The target is the toxin RelG from unclassified Bacteroidales, or possibly one domain of it. The site, approached here by an antibody Fv, spans an N-terminal strand, the helical surface beside it and a short stretch nearer the C-terminus.

RelG sequence: MYNVIFSKKAEKMLNKLPNDYYRLIKRHISSLEQNPRPFGYCKLVGSDDKYRIRTGDYRVVYSIKDDVLTVKVIKIDHRSEVYRV

Starting Fv: VH: DVQLQESGPSLVKPSQTLSLTCSVTGDSVQSTKWSWIRKFPGNRLEYMGYVKFFDITYYNPSLKSRISITRDTSKNQYYLDLNSVTTEDTATYYCANGPLFYWGQGTLVTVSA VL: DIVLTQSPATLSVTPGNSVSLSCRASQSVGKGLHWYQQKSHESPRLLIKYISIRASGIPSRFRGRGRGTRFRLSINSVETEDFGMYFCQQLNTRLPTFGGGTKLEIK

A model of the two together, with the target as the first chain:
């Protein structure tokens, strides 16, 4: 079973989630404890250790360290918020 | 540099609720799991349970009907409530992080009339 | 529940000598086996995590090895500050369990 930790950025986003997405993201992040490479995961282009899963309109970016059974949730982004100046 | 510190009463009467606070610095109680463990006289250690992200809890089945572990992310604290205590609950109580790598100093709680 | 059996219960040693402590699990614990030292009136101190990885600040004289159900903690050239209790602990299941401990004492 993997230990899941959150970055400060990810923690802040958890506090802003709409209720429907909070429940859905809760389910998907909790499942990473059992399997950090679930159906629908992708490796991020240009990264050796970062992955993403899509949860509706949100993207969860995380890293995996198998030798210490740790998943770090790096950020949770809303797809429409990608481009801010 | 994670630090945990237990606080609460050192003496509790039988049938009352034992309530303890763990104050955490150097990490967030919103992240990962946060645990309570106790050590009985005679050096036996017992894992009591955790609260983790999304307020998800797990309790040792031996304590399930009596135990509650909660958190307050704004204060970076988490709490133990153990109901209906008896003298058999006399122990040193520790808070610790999820993998149990960082432990508090421990607080002795005596249950006595 | 996974039962952890530590042996011996007490181990007497002259400083400068080496010792090996045993921990046996009732079923496989994977990588989730950790070692702690606890001195009188102190909280447990992590020594070895995930079978063989020394925690920060732990001297190289402490080494962990093992797999499956059989694990050992070695202390090469025991120093006077090493005397105390040693526990193994498993975190492979939702309910962590602890060994009964080995007391390391001066001979």
């Amino acid at each position: 079973m993997y230990n899941v930790i959150f970055s400060k950025k990810a923690e802040k986003m958890l506090n802003k989630l709409p209720n429907d997405y909070y429940r859905l993201i809760k389910r998907h992040i909790s499942s990473l404890e059992q399997n950090p490479r679930p159906f629908g995961y992708c490796k991020l282009v240009g990264s050796d250790d970062k992955y993403r899963i899509r949860t509706g309109d949100y993207r969860v970016v995380y890293s995996i360290k198998d030798d210490v059974l740790t998943v770090k949730v790096i950020k949770i982004d809303h797809r429409s918020e990608v481009y801010r100046v | 540099d994670v630090q945990l510190q237990e606080s609460g009463p050192s003496l509790v009467k039988p049938s009352q609720t034992l309530s303890l606070t763990c104050s955490v610095t150097g990490d967030s109680v919103q992240s990962t799991k946060w645990s309570w463990i106790r050590k009985f006289p005679g050096n036996r250690l017992e894992y009591m349970g955790y609260v983790k992200f999304f307020d998800i809890t797990y309790y040792n089945p031996s304590l399930k009907s009596r135990i509650s572990i909660t958190r307050d992310t704004s204060k970076n604290q988490y709490y133990l409530d153990l109901n209906s205590v008896t003298t058999e609950d006399t122990a040193t109580y520790y808070c610790a992080n999820g993998p149990l790598f960082y432990w508090g100093q421990g607080t002795l709680v005596t249950v006595s009339a | 529940d996974i039962v952890l059996t530590q042996s011996p219960a007490t181990l007497s040693v002259t400083p400068g000598n080496s010792v090996s402590l045993s921990c046996r699990a009732s079923q496989s614990v994977g990588k989730g086996l950790h070692w702690y030292q606890q001195k009188s009136h102190e909280s447990p101190r992590l020594l070895i995590k995930y079978i063989s990885i020394r925690a920060s600040g732990i001297p190289s004289r402490f080494r962990g090895r093992g797999r499956g159900t059989r694990f050992r903690l070695s202390i090469n050239s025991v120093e006077t500050e090493d005397f105390g209790m040693y526990f193994c602990q498993q975190l492979n299941t939702r309910l962590p369990t602890f060994g009964g401990g080995t007391k390391l004492e001066i001979k």

Antibody residues carry HC or LC for heavy or light chain and are numbered sequentially along each chain; unmarked residues are RelG's. All structures and outcomes here come from computational prediction, and none from an assay. Each step modifies the baseline, the best design so far.

What does HC T32V/LC Y50L do to the starting design? HC Thr32 hydrogen-bonds to Asn3 and the Val4 backbone and rests on Ile5, while LC Tyr50 lies against Val68 and Leu69 and bonds to the Val68 backbone. The variant ranks worse. It cannot be placed reliably on RelG, but both replacements remove a hydroxyl, so lost hydrogen bonds are a plausible cause.

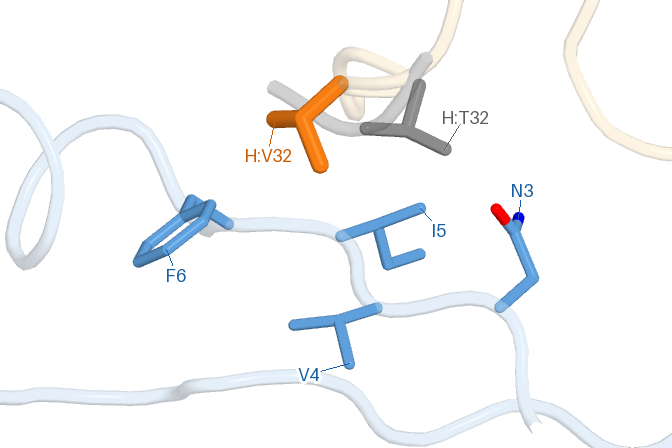
HC T32V beside RelG Asn3 to Phe6, with the old side chain gray, the new one orange and target residues blue. Here and below, any dashes link polar atoms that lie close in one sampled model; the text follows the consensus of the predictions, so the two can differ.

How does HC F53Y/F54W fare? HC Phe53 touches Val4, Phe6, Ile29, Ser30 and Glu33, and HC Phe54 sits among Leu14, Tyr22, Ile25, Lys26 and Ile29. The pair is predicted to weaken binding. No dependable pose emerges; this largely hydrophobic surface may lack room for one or both enlarged side chains.

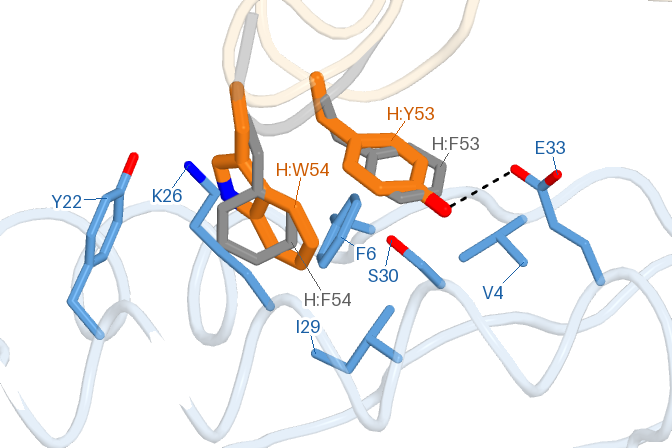
HC F53Y/F54W with RelG Val4, Phe6, Tyr22, Lys26, Ile29 and Glu33.

What about HC Q30R/F54W? HC Gln30 lies against Glu11 and hydrogen-bonds to its backbone and to Asn15, while HC Phe54 occupies the patch around Leu14 and Tyr22. This step ranks worse, and its binding mode is uncertain. The recurring tryptophan is a suspect, though it is never tested alone.

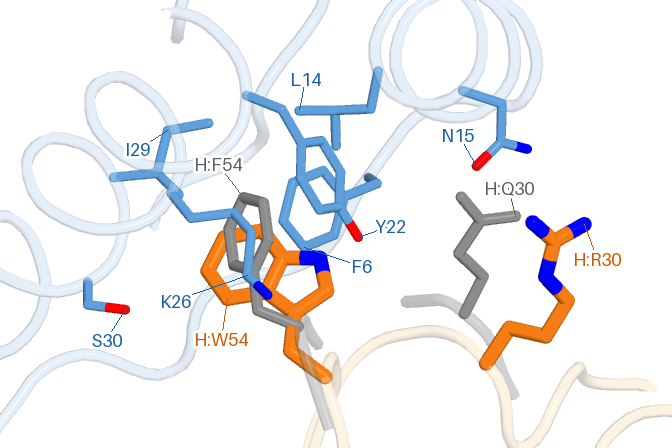
HC Q30R/F54W near RelG Leu14, Asn15, Tyr22 and Lys26.

Where does HC Q30H/LC Y50M rank? It replaces the glutamine bonded to Glu11 and Asn15 and the tyrosine against Val68 and Leu69. A weaker binder is expected. With no trustworthy pose, the contacts cannot tell us why.

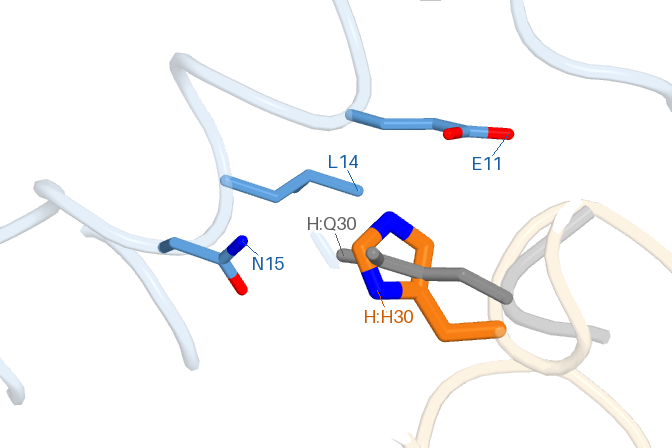
HC Q30H beside RelG Glu11, Leu14 and Asn15.

What follows from HC S28D/I56L? HC Ser28 hydrogen-bonds to Glu11, and HC Ile56 leans on Lys26. The ranking is essentially unchanged, so the baseline stays. HC Asp28 forms a salt bridge with Lys8 but also presses against the like-charged Glu11, effects that may cancel. HC Leu56 keeps the Lys26 contact.

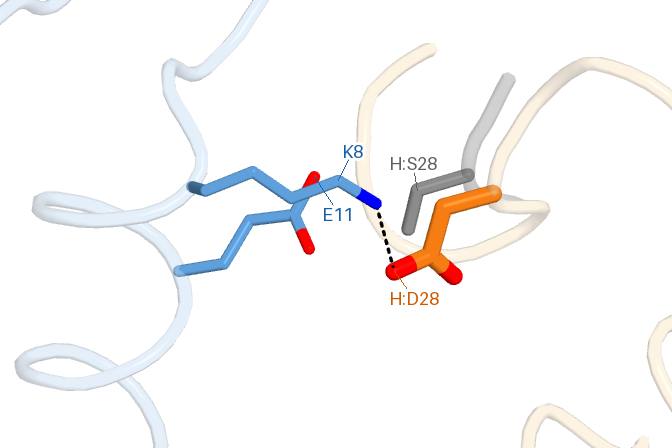
HC S28D with RelG Lys8 and Glu11.

How does HC Q30H/F54E compare? HC Gln30 meets Glu11 and Asn15, and HC Phe54 has hydrophobic neighbors including Leu14, Ile25 and Ile29. The design ranks worse. Its placement is unreliable, but burying a carboxylate among those neighbors would probably be costly.

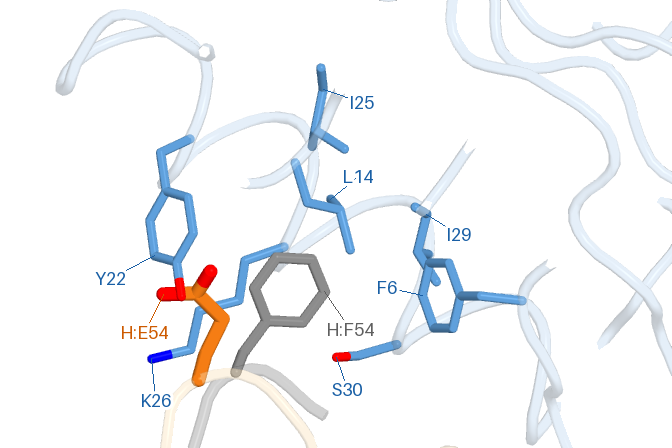
HC F54E, laid onto the earlier design's pose, among RelG Leu14, Tyr22, Ile25, Lys26 and Ile29.

What happens with HC Q30F/T32S? The outgoing glutamine bonds to Glu11 and Asn15, and the threonine contacts Asn3, Val4 and Ile5. This design ranks far better and becomes the baseline. HC Phe30 nestles against Phe6, Glu11 and Leu14, while HC Ser32 keeps the Asn3 bond and pairs backbone to backbone with Val4. Among nearby shifts, HC Ser31 gains Ile5, HC Phe54 trades Ile25 for Phe6, HC Phe53 leaves Ile29 and HC Ser28 releases Glu11. Hydrophobic burial and a closer fit to the strand may both contribute.

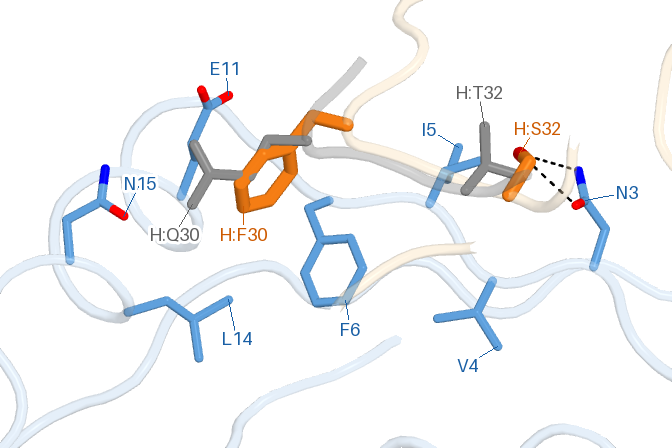
HC Q30F/T32S with RelG Asn3 to Phe6, Glu11, Leu14 and Asn15.

What is the effect of HC S32W/F54V? HC Ser32 bonds to Asn3 and Val4, and HC Phe54 touches Phe6, Leu14, Tyr22, Lys26 and Ile29. Predicted binding is far weaker, with no reliable pose. Tryptophan may crowd the strand, and valine may leave the hydrophobic patch underfilled.

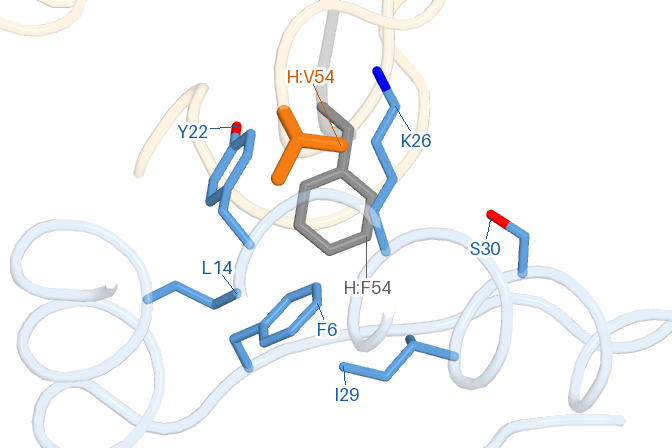
HC F54V among RelG Phe6, Leu14, Tyr22, Lys26 and Ile29.

How does HC W34S/I56S turn out? HC Trp34 has no consistent contact with RelG, whereas HC Ile56 rests on Lys26. The variant ranks far worse. Neither serine holds on to the target, and although HC Ser28 regains Glu11, HC Ser31 loses Ile5 and Phe6 and HC Ser32 loses its Asn3 bond. The tryptophan may support the loop from within, though the missing Lys26 contact could also matter.

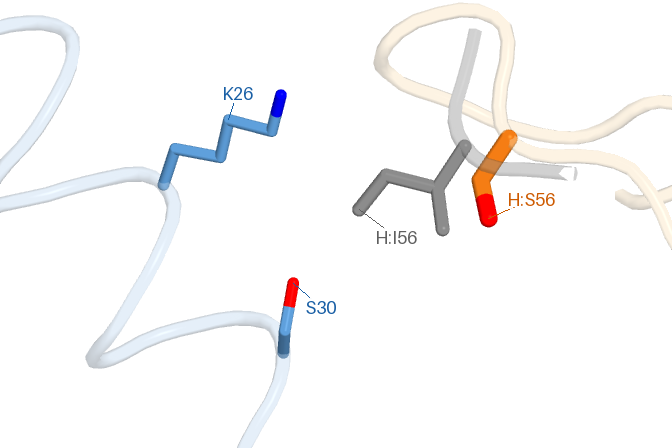
HC I56S near RelG Lys26 and Ser30.

What does HC S28R/I56F bring? In this baseline HC Ser28 has no regular partner, and HC Ile56 touches Lys26. The pair is predicted to strengthen binding and is carried forward. HC Arg28 forms a salt bridge with Glu11, hydrogen-bonds to the Phe6 backbone and lies along Lys8, while HC Phe56 stays on Lys26. Arginine's reach and charge offer a likely explanation, although the ring may help too.

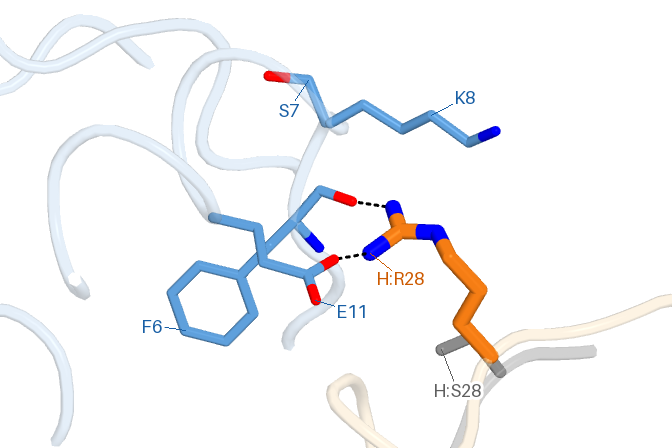
HC S28R with RelG Phe6, Ser7, Lys8 and Glu11.

Where does HC F30E/S32R land? HC Phe30 covers Phe6, Glu11 and Leu14, and HC Ser32 bonds to Asn3 and Val4. It is expected to be a far weaker binder. The pose is unresolved, but glutamate could repel Glu11, and arginine may be too bulky beside the strand.

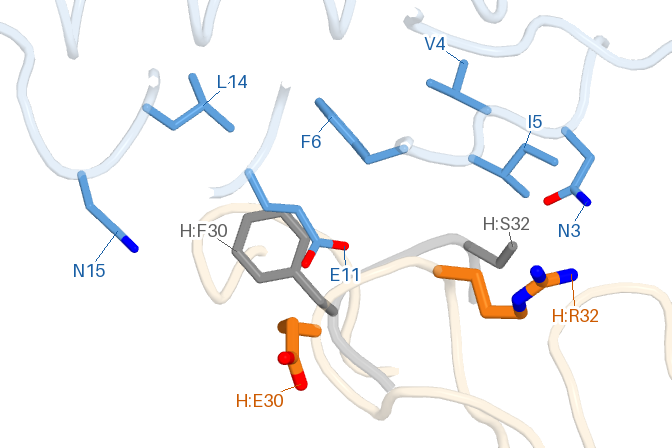
HC F30E/S32R beside RelG Asn3 to Phe6, Glu11 and Leu14.

What comes of HC S31R/S32T? HC Ser31 touches Ile5 and bonds to the Phe6 backbone, next to HC Ser32 on Asn3 and Val4. The result ranks far worse. HC Arg31 makes a backbone bond with Phe6 and a salt bridge with Glu11, but sits close to the positive Lys8. HC Arg28 loses Phe6 and Lys8, and HC Thr32 only grazes the strand. Crowded positive charges and a loosened strand contact probably outweigh the new bridge.

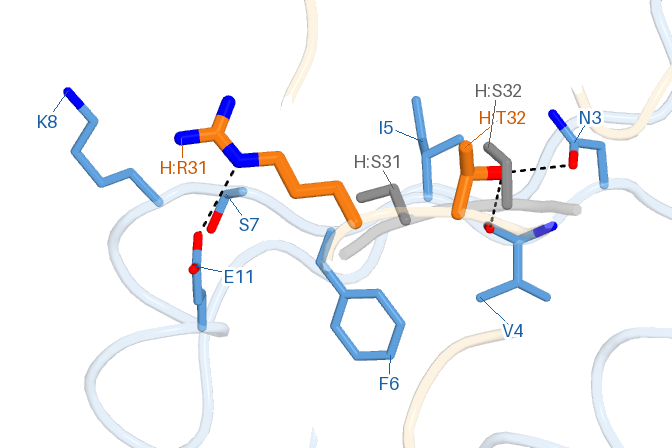
HC S31R/S32T along RelG Asn3 to Lys8, with Glu11.

How does HC F30Q/LC R94F perform? HC Phe30 lies on Phe6, Glu11 and Leu14, while LC Arg94 has no lasting target contact. The step is predicted to weaken binding greatly. LC Phe94 reaches Met1, but HC Gln30 merely brushes Glu11, HC Ser31 loses Ile5 and HC Ser32 loses its Asn3 bond. This suggests that the ring at HC 30 helps seat the loop, though the LC replacement clouds the comparison.

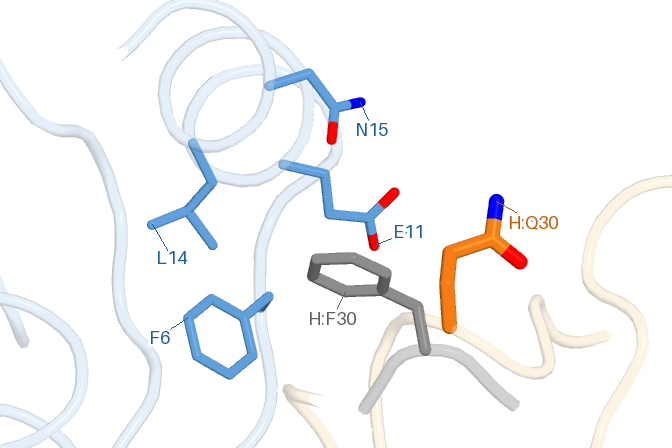
HC F30Q with RelG Phe6, Glu11, Leu14 and Asn15.

What about HC P99R/LC Y50E? HC Pro99 has no persistent partner on RelG, and LC Tyr50 by now only skims Val68 and Leu69. This design ranks better and takes over as the baseline. HC Arg99 hydrogen-bonds to the backbones of Val68 and Leu69, whereas LC Glu50 makes no sustained contact. Arginine is well suited to reaching backbone carbonyls, which may explain the gain, but the two replacements are not tested apart.

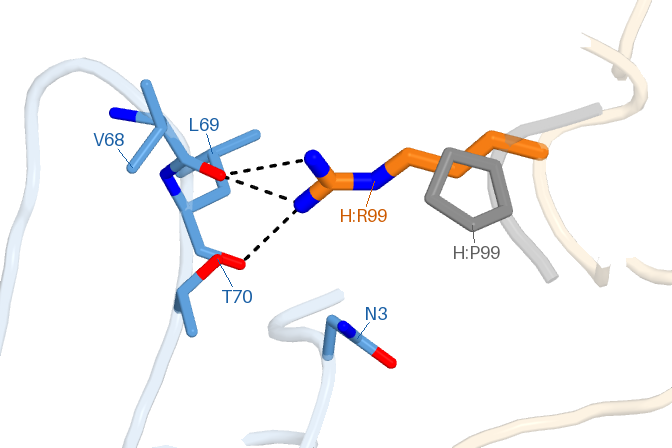
HC P99R near RelG Asn3, Val68, Leu69 and Thr70.

What results from HC F30Y/F53G? HC Phe30 contacts Phe6, Glu11 and Leu14, and HC Phe53 contacts Val4, Phe6, Ser30 and Glu33. The variant ranks far worse and cannot be positioned with confidence. Glycine removes a whole ring and may loosen the loop; the tyrosine's share is unknown.

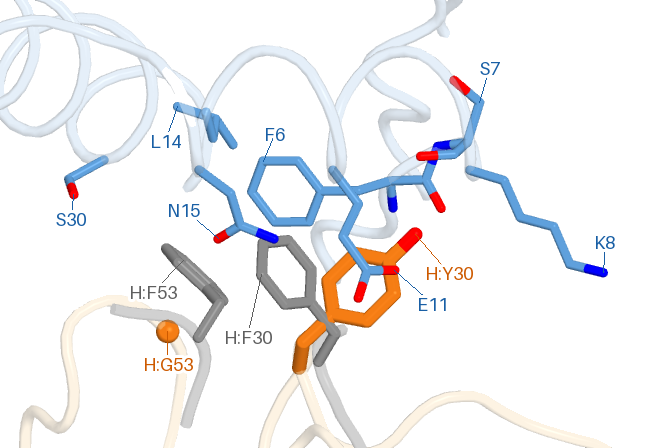
HC F30Y/F53G, laid onto the earlier design's pose, with RelG Phe6, Glu11, Leu14 and Ser30.

How does HC R28S/F56L measure up? HC Arg28 engages Phe6, Lys8 and Glu11, and HC Phe56 rests against Lys26. Binding is expected to be weaker. HC Leu56 still touches Lys26, while HC Ser28 retains none of the arginine's contacts, making their loss the likelier cause.

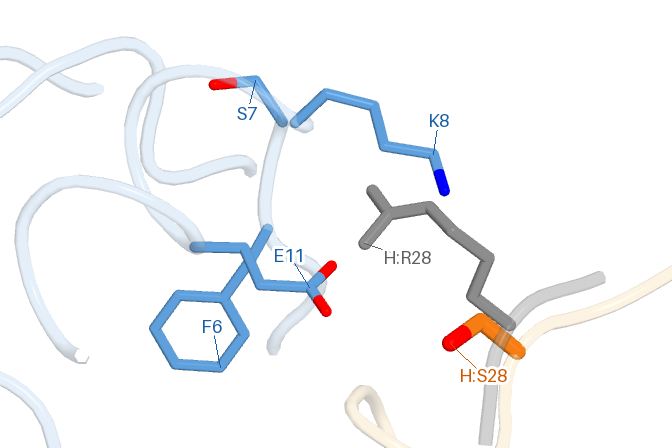
HC R28S beside RelG Phe6, Ser7, Lys8 and Glu11.

What does HC S32T/K33I do? HC Ser32 bonds to Asn3 and Val4, and HC Lys33 has only glancing contact with Asn3 and Glu33. The pair ranks far worse. HC Thr32 keeps the Asn3 bond and touches Ile5 but lacks the backbone pairing with Val4. HC Ile33 just grazes Asn3, and HC Arg99 loses its Leu69 bond. Threonine's extra methyl may disturb the strand fit, and removing a positive charge near Glu33 may add to the cost.

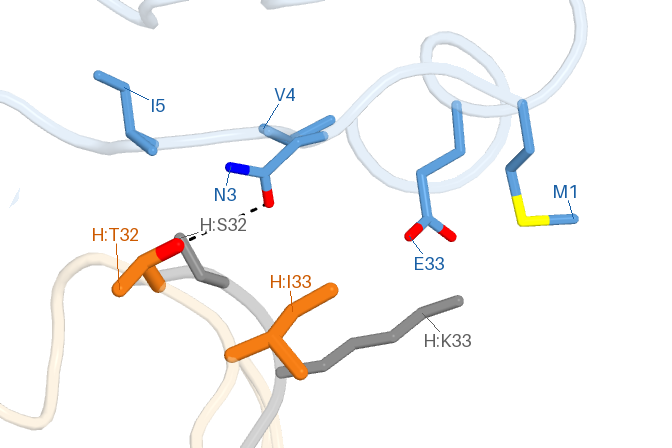
HC S32T/K33I with RelG Met1, Asn3, Val4, Ile5 and Glu33.

The best design overall carries HC S28R/Q30F/T32S/I56F/P99R and LC Y50E. It ranks far better than the start, and its interface is predicted with confidence.

Final Fv: VH: DVQLQESGPSLVKPSQTLSLTCSVTGDRVFSSKWSWIRKFPGNRLEYMGYVKFFDFTYYNPSLKSRISITRDTSKNQYYLDLNSVTTEDTATYYCANGRLFYWGQGTLVTVSA VL: DIVLTQSPATLSVTPGNSVSLSCRASQSVGKGLHWYQQKSHESPRLLIKEISIRASGIPSRFRGRGRGTRFRLSINSVETEDFGMYFCQQLNTRLPTFGGGTKLEIK

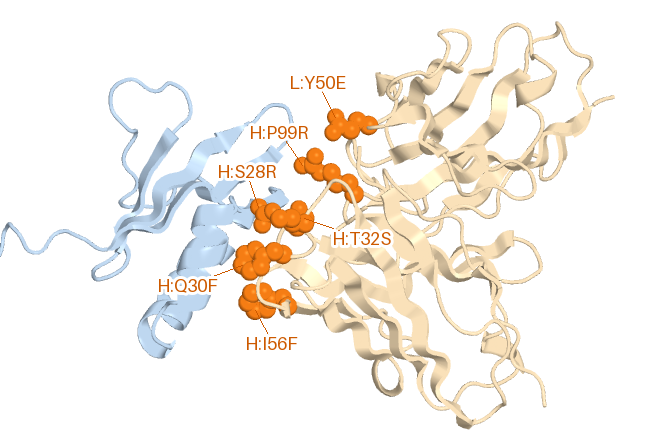
The whole final complex, with RelG pale blue, the Fv pale orange and side chains that differ from the start as orange spheres.

Against RelG, the predictions favor an interface carried by the heavy chain, although paired replacements leave each residue's share uncertain. Small serines at HC 31 and 32 hydrogen-bond along the strand from Asn3 to Phe6. Phenylalanines at HC 30, 53 and 54 surround Phe6 and cover the adjoining helical surface, while a hydrophobic side chain at HC 56 rests on Lys26. Long positive side chains complete the site: HC Arg28 at Glu11, HC Lys52 (never varied) at Glu33, and HC Arg99 at the backbones of Val68 and Leu69.

The predictions disfavor designs with anything larger than serine at HC 32, acids at HC 30 or 54, resized side chains at HC 53 or 54, or another arginine at HC 31 beside Lys8. They also favor keeping HC Lys33 and HC Trp34, which may support the interface despite having little contact with the target.